# Side-chain replacements in a nanobody designed against a DUF2188 protein

The target is a DUF2188 domain-containing protein from Bacillaceae.

Target sequence: MPWDMKQYPSAFKQLEAPIKKKAIEIGNAMLDDGYKEHDAIPIAISQAKSWYEDTPKKDIEQFYKHGQMKPSKNREKQSSPTLNERNQLVKERTDGWAVQAEGAQKPSHVYKTKKEAVQRAKEIAKNKGTDVKVQ

Starting nanobody, numbered sequentially along the chain: EVQLLESGGGLVQPGGSLRLSCAASGFTFSSYFTSWVRQAPGKGPEWVSGIGGKSGDAYYAASVKGRFTISRDNSKNTLYLQMNSLRAEDTAVYYCARFLFYGGRYRFDPRGQGTLVTVSS

Predicted complex (target, then binder):
Amino acid sequence: MPWDMKQYPSAFKQLEAPIKKKAIEIGNAMLDDGYKEHDAIPIAISQAKSWYEDTPKKDIEQFYKHGQMKPSKNREKQSSPTLNERNQLVKERTDGWAVQAEGAQKPSHVYKTKKEAVQRAKEIAKNKGTDVKVQ
Amino acid sequence: EVQLLESGGGLVQPGGSLRLSCAASGFTFSSYFTSWVRQAPGKGPEWVSGIGGKSGDAYYAASVKGRFTISRDNSKNTLYLQMNSLRAEDTAVYYCARFLFYGGRYRFDPRGQGTLVTVSS
């Protein structure tokens, strides 16, 4: 399943070697997270080219000689795009007071009291630099 | 600070059209692959379309290819999504997002609240 410099999508064939290696790294991370190949390929190419343009030559050479193209065995997988850095909502529900990111489908936690929920939401928002909205 | 502000959503009948906009600020817009990601009720996020910052090459999920057109105007820091031939399954909140890759991990980075598209008769 994971791509490498010997087995990669034909779309990568014409890429310069450092760009190709980086595209493989990015693509493998996306495939490990459950993306389909046809969706991952265009993103990997575009981002590898941007990395090549924006990265100092010495660091490009270090990645080409020593960089890994496969996801870390010990890192947590992402199953879908992350909706990061959104405001926190505090909502009354039949089972208590929910704390959840704005636009999320389910709460991160439900508390018995409004005070507990607001305190937790403030902690999350402070850490992310966002706001709390009480509903 | 990085901002991505979506607009243009609404209620539309099947077969109809909408054009979404995303106003970007706080970063070099032309340097980033930028995408539309949608989240239907009760489902996880789904990548819809993306466009290269420098190349301008456009890419589409199979479910929308031929119906949606992504574009960008780097002079106005704006990303667009023209949606034609809309279907009930296109109903979702649409976010624009940068693609970020650090330390062997990727993420799409939406910063706005999204814009709701509802396709219903």

None of these binders has been made or tested, and all structures and binding effects are computed predictions.

## 1. R105S

If R105S is made in CDR3, predicted binding stays about the same. The arginine only grazes target E76, and the serine is similarly marginal beside target R75, so there appears to be little to lose. The starting design is kept.

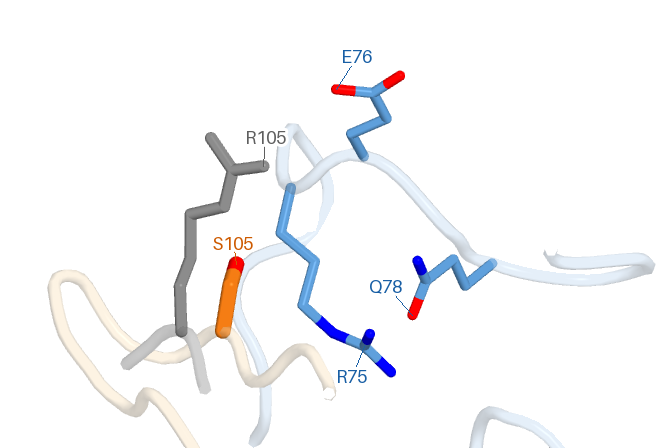
R105S, with the old side chain in gray, the new one in orange and target R75, E76 and Q78 in blue. Each close-up shows one of several predicted models, with close polar atoms joined by dashes; a bond that most other predictions lack is treated as absent in the text.

## 2. F33W

The F33W replacement in CDR1 leaves predicted affinity about level. Both rings lie against target I43, S46 and Q47, and tryptophan adds a hydrogen bond to S46. However, the pose shifts, separating binder F99 from target M30 and binder F108 from target Y35, which may offset the gain. F33 stays.

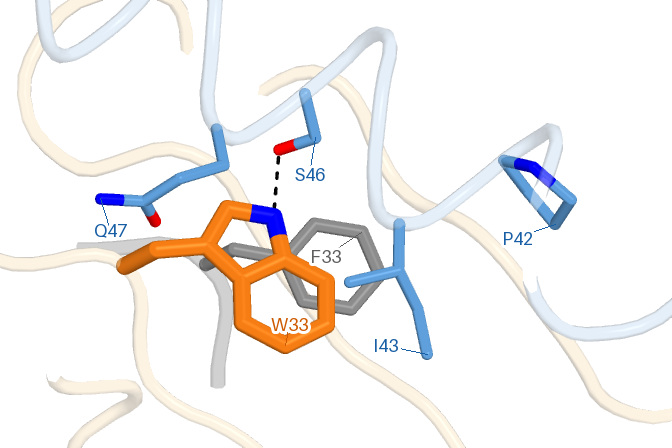
F33W beside target P42, I43, S46 and Q47.

## 3. G52D

With G52D in CDR2, the modelled hold on the target tightens. Glycine scarcely reaches target S46, whereas aspartate hydrogen-bonds to it, plausibly supplying a polar anchor. The binder also repositions: among other changes, its W47 gains target P42 and its F33 loses target Q47, so the bond may not act alone. This variant becomes the best design so far.

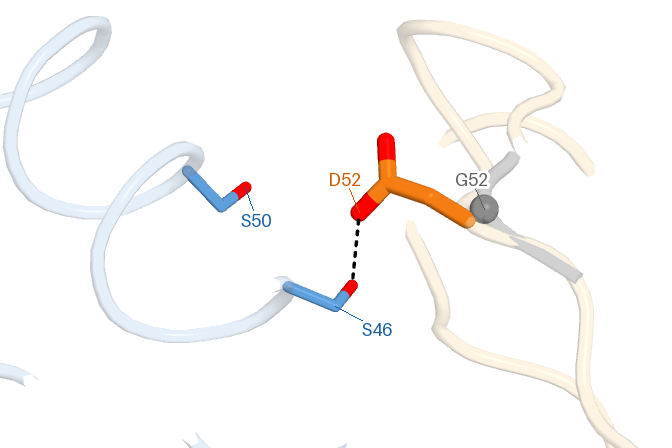
G52D near target S46 and S50, with the old binder laid onto the new pose.

## 4. F99I

If F99I is made in CDR3, predicted binding goes down. Phenylalanine spans target M30, Y35, I43 and Q47, while isoleucine, in a shifted pose, reaches only I43. The smaller, branched side chain probably underfills this largely hydrophobic patch, and F99 is retained.

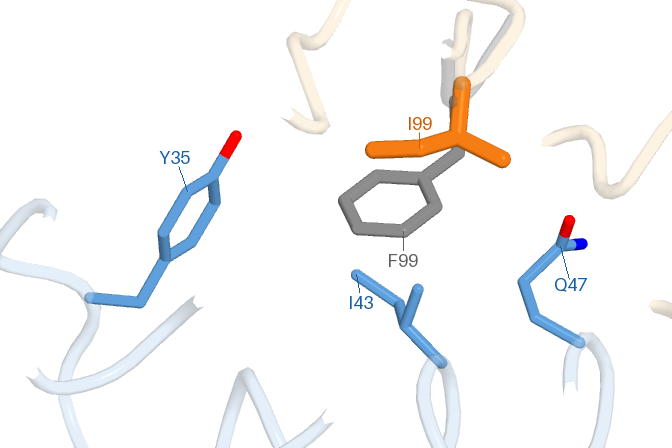
F99I with target Y35, I43 and Q47, the old binder superposed on the new pose.

## 5. F33G

The F33G replacement severely compromises predicted affinity. It removes the CDR1 ring that rests on target I43 and S46, and the variant cannot be placed reliably on the target. Lost packing and a more flexible backbone are both plausible causes. The replacement is discarded.

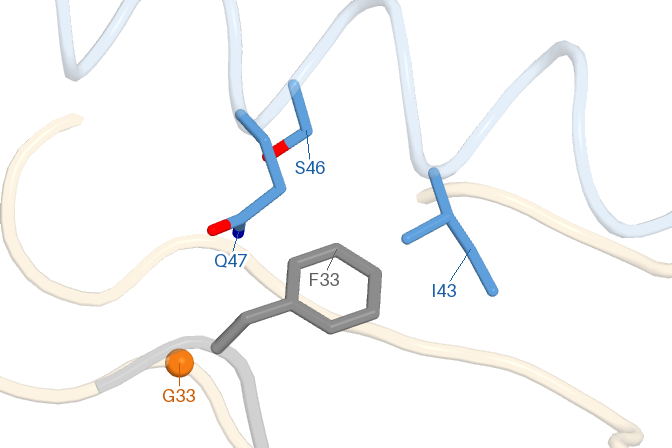
F33G laid onto the earlier design's pose, beside target I43, S46 and Q47.

## 6. Y106F

With Y106F in CDR3, the predicted hold tightens greatly. Tyrosine contacts target I26, A29 and M30, and its backbone hydrogen-bonds to target D33 and Y35. Phenylalanine packs against A29, M30, D33 and Y35, suggesting that the ring settles better here without a hydroxyl.

The accompanying shift may also contribute: binder S31 and Y32 engage target K126 and binder F33 regains target Q47, although binder W47 leaves target P42 and binder R105 leaves target D33. Y106F is carried forward with G52D.

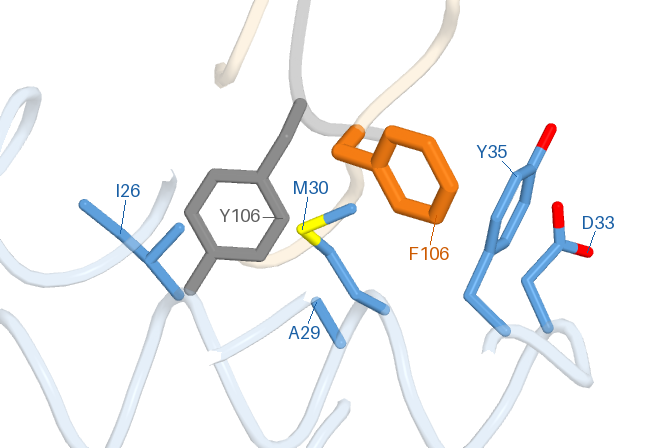
Y106F among target I26, A29, M30, D33 and Y35.

## 7. F106W+R107H

If F106W+R107H is made in CDR3, predicted binding falls steeply. Tryptophan keeps target A29 and M30 but trades D33 and Y35 for I26 and Q47, hydrogen-bonding to the I26 backbone. Binder R107 only skims target E85 and K128, and histidine finds no stable partner. As the pose moves, binder S31 and Y32 lose target K126 and binder L100 loses target N127. The larger ring may be responsible, but the replacements are not tested separately. Neither is kept.

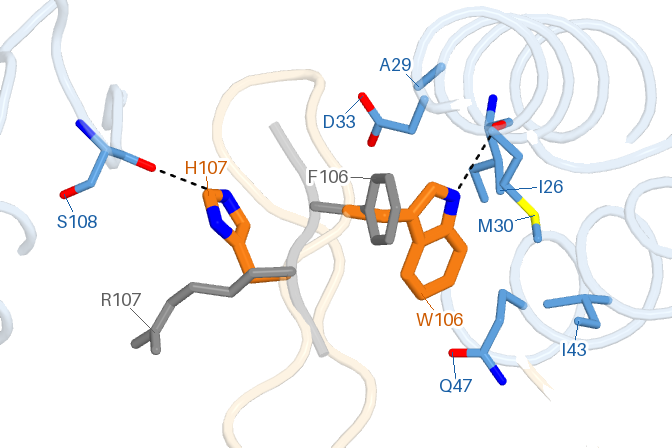
F106W+R107H with target residues including I26, A29, M30 and Q47, the old binder laid onto the new pose.

## 8. R105Y

The R105Y replacement in CDR3 lowers predicted affinity. In the best design so far, arginine forms a salt bridge with target E76; tyrosine instead leans on target Q78. The binder shifts, losing backbone hydrogen bonds from its S31 and F101 to target K126 and N127. Since serine is tolerated in the starting design, displacement by the ring may matter more than the lost charge. R105 stays.

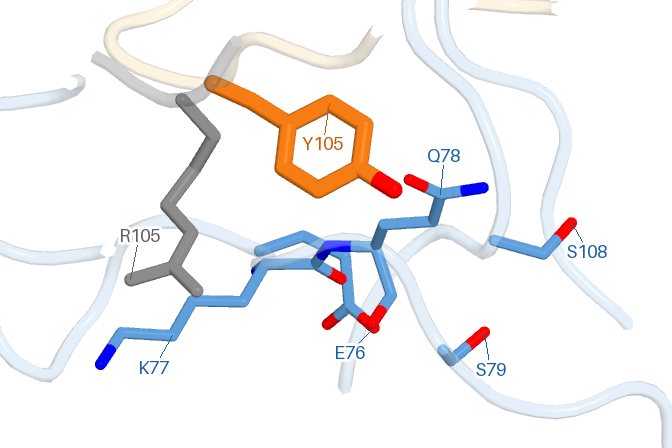
R105Y near target E76, K77, Q78 and S79, the old binder superposed on the new pose.

## 9. K54Y

With K54Y in CDR2, the modelled hold loosens drastically. Lysine forms a salt bridge with target D54, which neutral tyrosine cannot reproduce. The variant has no dependable pose, so lost charge pairing and added bulk remain only possible explanations. K54 is retained.

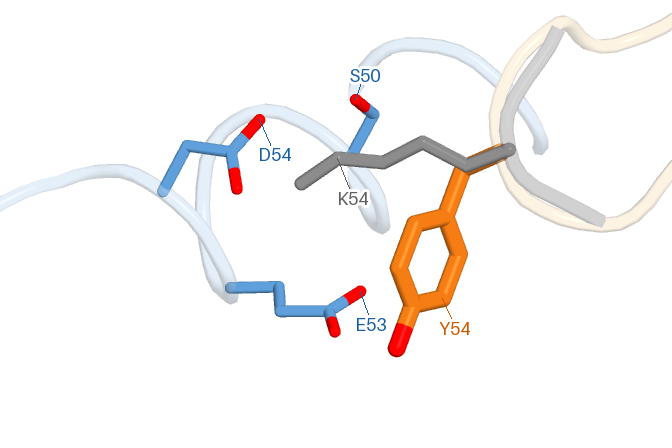
K54Y laid onto the earlier design's pose, beside target S50, E53 and D54.

## 10. F101Y

If F101Y is made in CDR3, predicted binding drops sharply. Phenylalanine lies against target E25 and I26 while its backbone hydrogen-bonds to target N127. Tyrosine makes no lasting contact, and the altered pose also detaches binder S31 and Y32 from target K126. The hydroxyl may be hard to accommodate where the ring packs, and the variant is dropped.

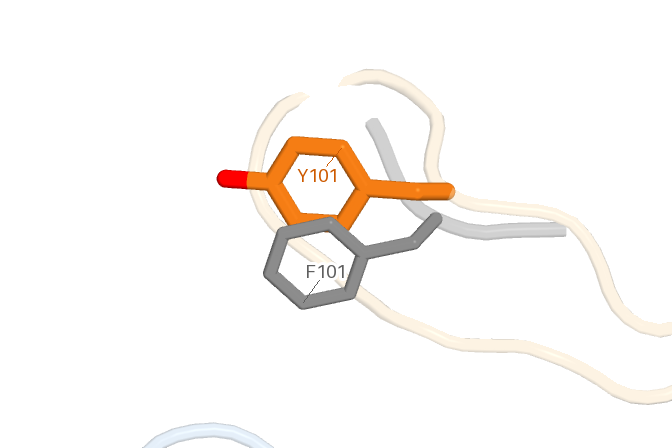
F101Y with the old binder laid onto the new pose and no target residue near enough to draw.

## 11. F33M+Y59I

The F33M+Y59I pair boosts predicted affinity. In CDR1, methionine keeps target I43 and Q47 but releases S46. In CDR2, isoleucine keeps target P42 and exchanges S46 for I43. Binder D52 switches its hydrogen bonding from target S46 to Q47 and S50, while framework W47 gains target P42 and loses Y35.

Slimmer aliphatic side chains may fit better around this target helix, though neither replacement can be credited alone. Both join the best design so far.

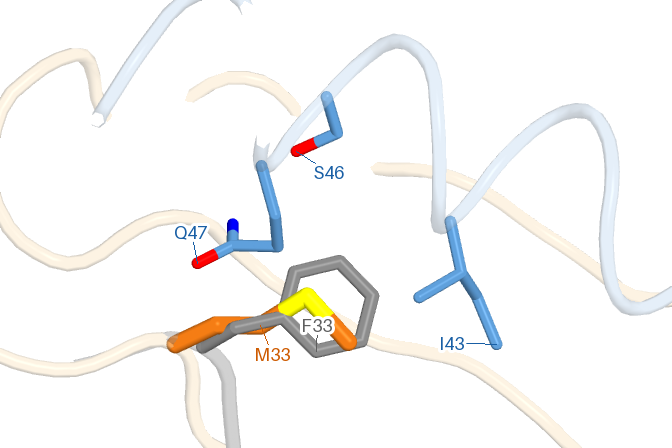
F33M beside target I43, S46 and Q47.

## 12. R98N+G104P

With R98N+G104P in CDR3, the predicted hold loosens severely. Binder R98 hydrogen-bonds to the backbone of target G129, and binder G104 lightly brushes target E25 and A29. The variant yields no trustworthy pose. Asparagine may be too short for that bond, or proline may distort the loop, but the effects cannot be separated. Both are discarded.

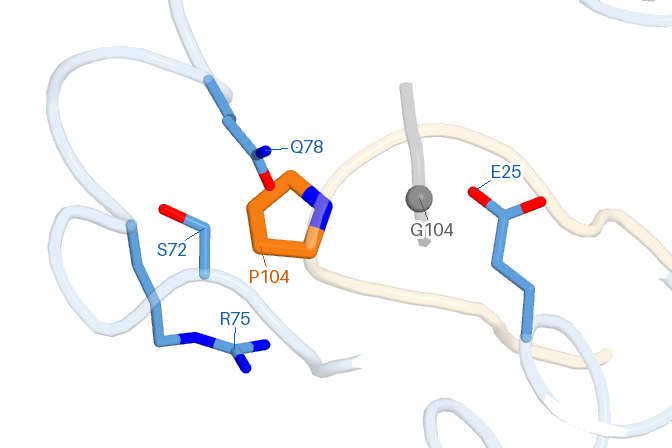
G104P laid onto the earlier design's pose, with target E25, S72, R75 and Q78.

## 13. F99W

If F99W is made in CDR3, predicted binding goes far down. Phenylalanine now sits against target I26, I43 and Q47, whereas tryptophan contacts M30 and I43. The binder moves, pulling its F101 off target E25 and its F106 off target D33. Together with F99I, this suggests a site matched to the size and shape of phenylalanine, which stays.

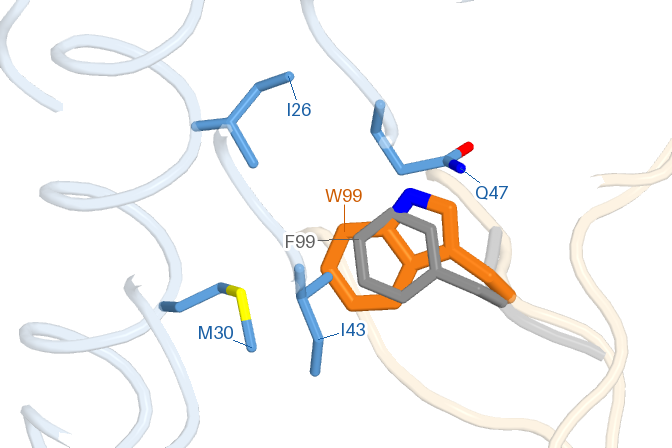
F99W among target I26, M30, I43 and Q47, the old binder laid onto the new pose.

## 14. Y102F

The Y102F replacement in CDR3 essentially spares predicted affinity. Tyrosine rests on target N127 and K128, while phenylalanine, after a shift, only grazes target K126. The contacts do not explain why the lost packing costs so little. The variant is not adopted.

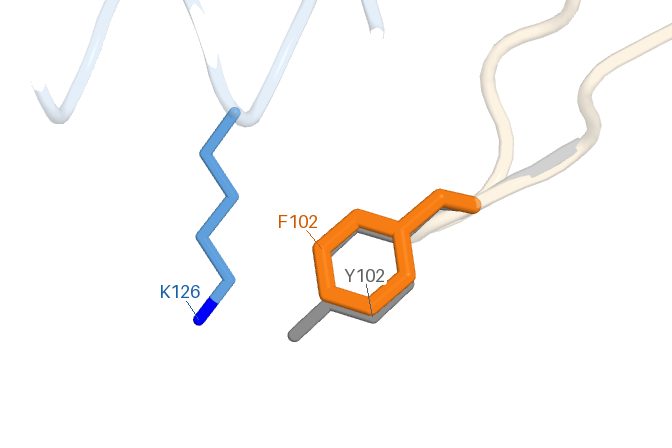
Y102F near target K126, the old binder superposed on the new pose.

## 15. L100I

With L100I in CDR3, the modelled hold is about unchanged. Leucine makes glancing contact with target K126 and G129, as isoleucine does with K128 and G129. Side-chain branching probably matters little at so loose a contact, and L100 remains.

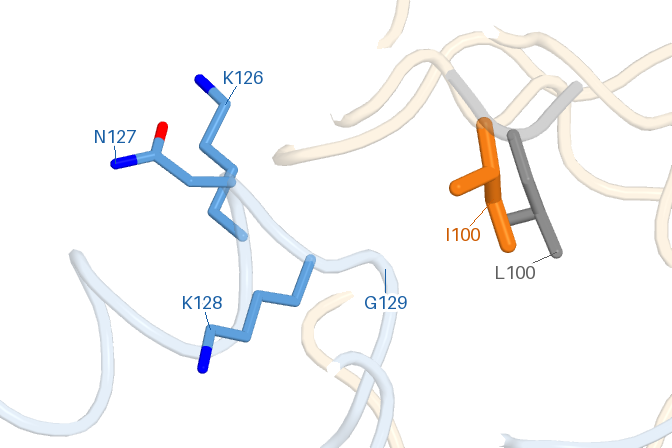
L100I beside target K126, N127, K128 and G129.

## 16. G104V

If G104V is made in CDR3, predicted binding declines. Glycine skims target E25 and A29, and valine, in a shifted pose, only brushes A29, Q68 and R75. These faint contacts offer no clear cause, but the loop may need a backbone conformation that favors glycine. G104 is kept.

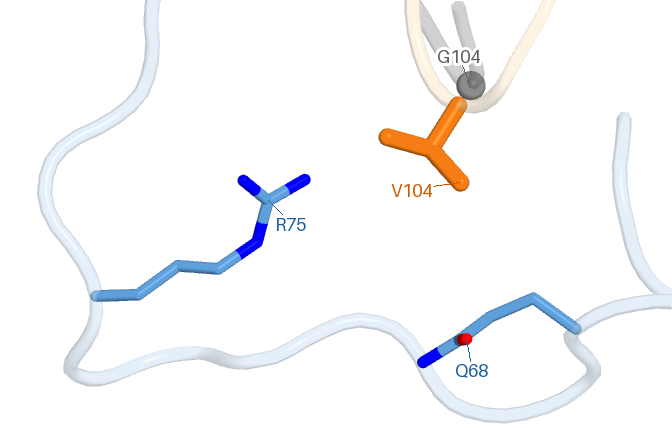
G104V near target Q68 and R75, the old binder laid onto the new pose.

## 17. S31Q

The S31Q replacement in CDR1 has little effect on predicted affinity. Serine now hardly reaches target K126, whereas the glutamine backbone hydrogen-bonds to it. Binder Y32 and K54 gain hydrogen bonds to the target's K126 backbone and S50, respectively. However, binder K54 also approaches the like charge of target K126, which may cancel the benefit. S31 stays.

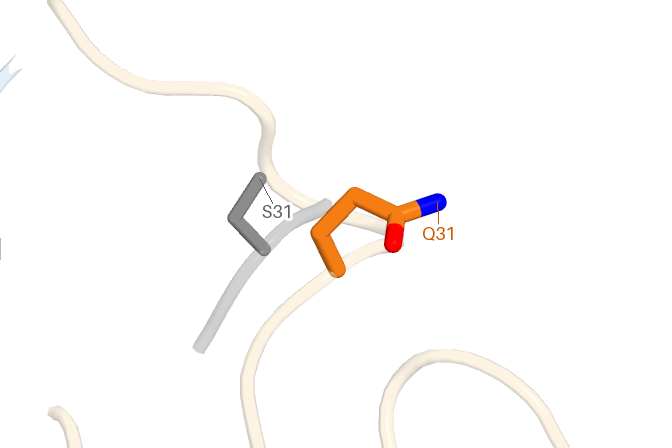
S31Q, with no target residue close enough to draw.

## Final design and interface preferences

The best design overall carries F33M+G52D+Y59I+Y106F. It is predicted to bind far better than the starting nanobody, with a confidently modelled interface.

Final sequence: EVQLLESGGGLVQPGGSLRLSCAASGFTFSSYMTSWVRQAPGKGPEWVSGIDGKSGDAIYAASVKGRFTISRDNSKNTLYLQMNSLRAEDTAVYYCARFLFYGGRFRFDPRGQGTLVTVSS

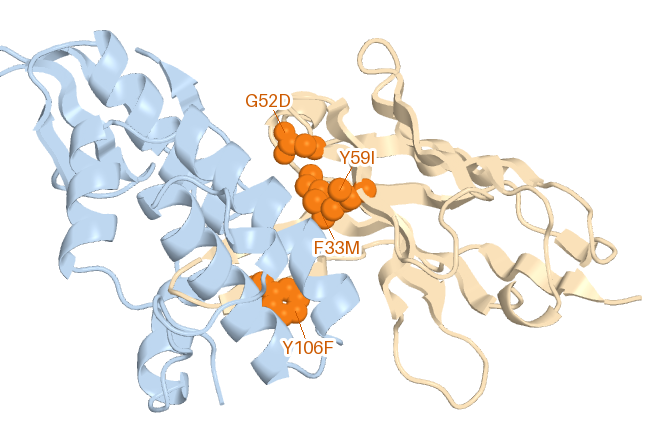
The final complex, with the target in pale blue, the binder in pale orange and the replaced side chains as orange spheres.

The predictions favor closely fitted hydrophobic side chains on the target's helices. Binder F99, F101 and F106 cover the surface around target I26, A29, M30 and I43, and phenylalanine fares best among the residues tried at each. Binder M33 and I59, favored as a pair, join W47 around target P42 and I43, while binder F108 meets target Y35.

Around this core, the predictions favor polar partners: binder D52 accepts hydrogen bonds from target Q47 and S50, binder K54 pairs with target D54, and binder R98 reaches the target backbone at G129, although its contribution is not isolated.

In the binder, they argue against removing the side chain at 33, resizing the one at 99, having a ring hydroxyl at 101 or 106, placing tyrosine at 54 or 105, and exchanging G104 for a more constrained residue.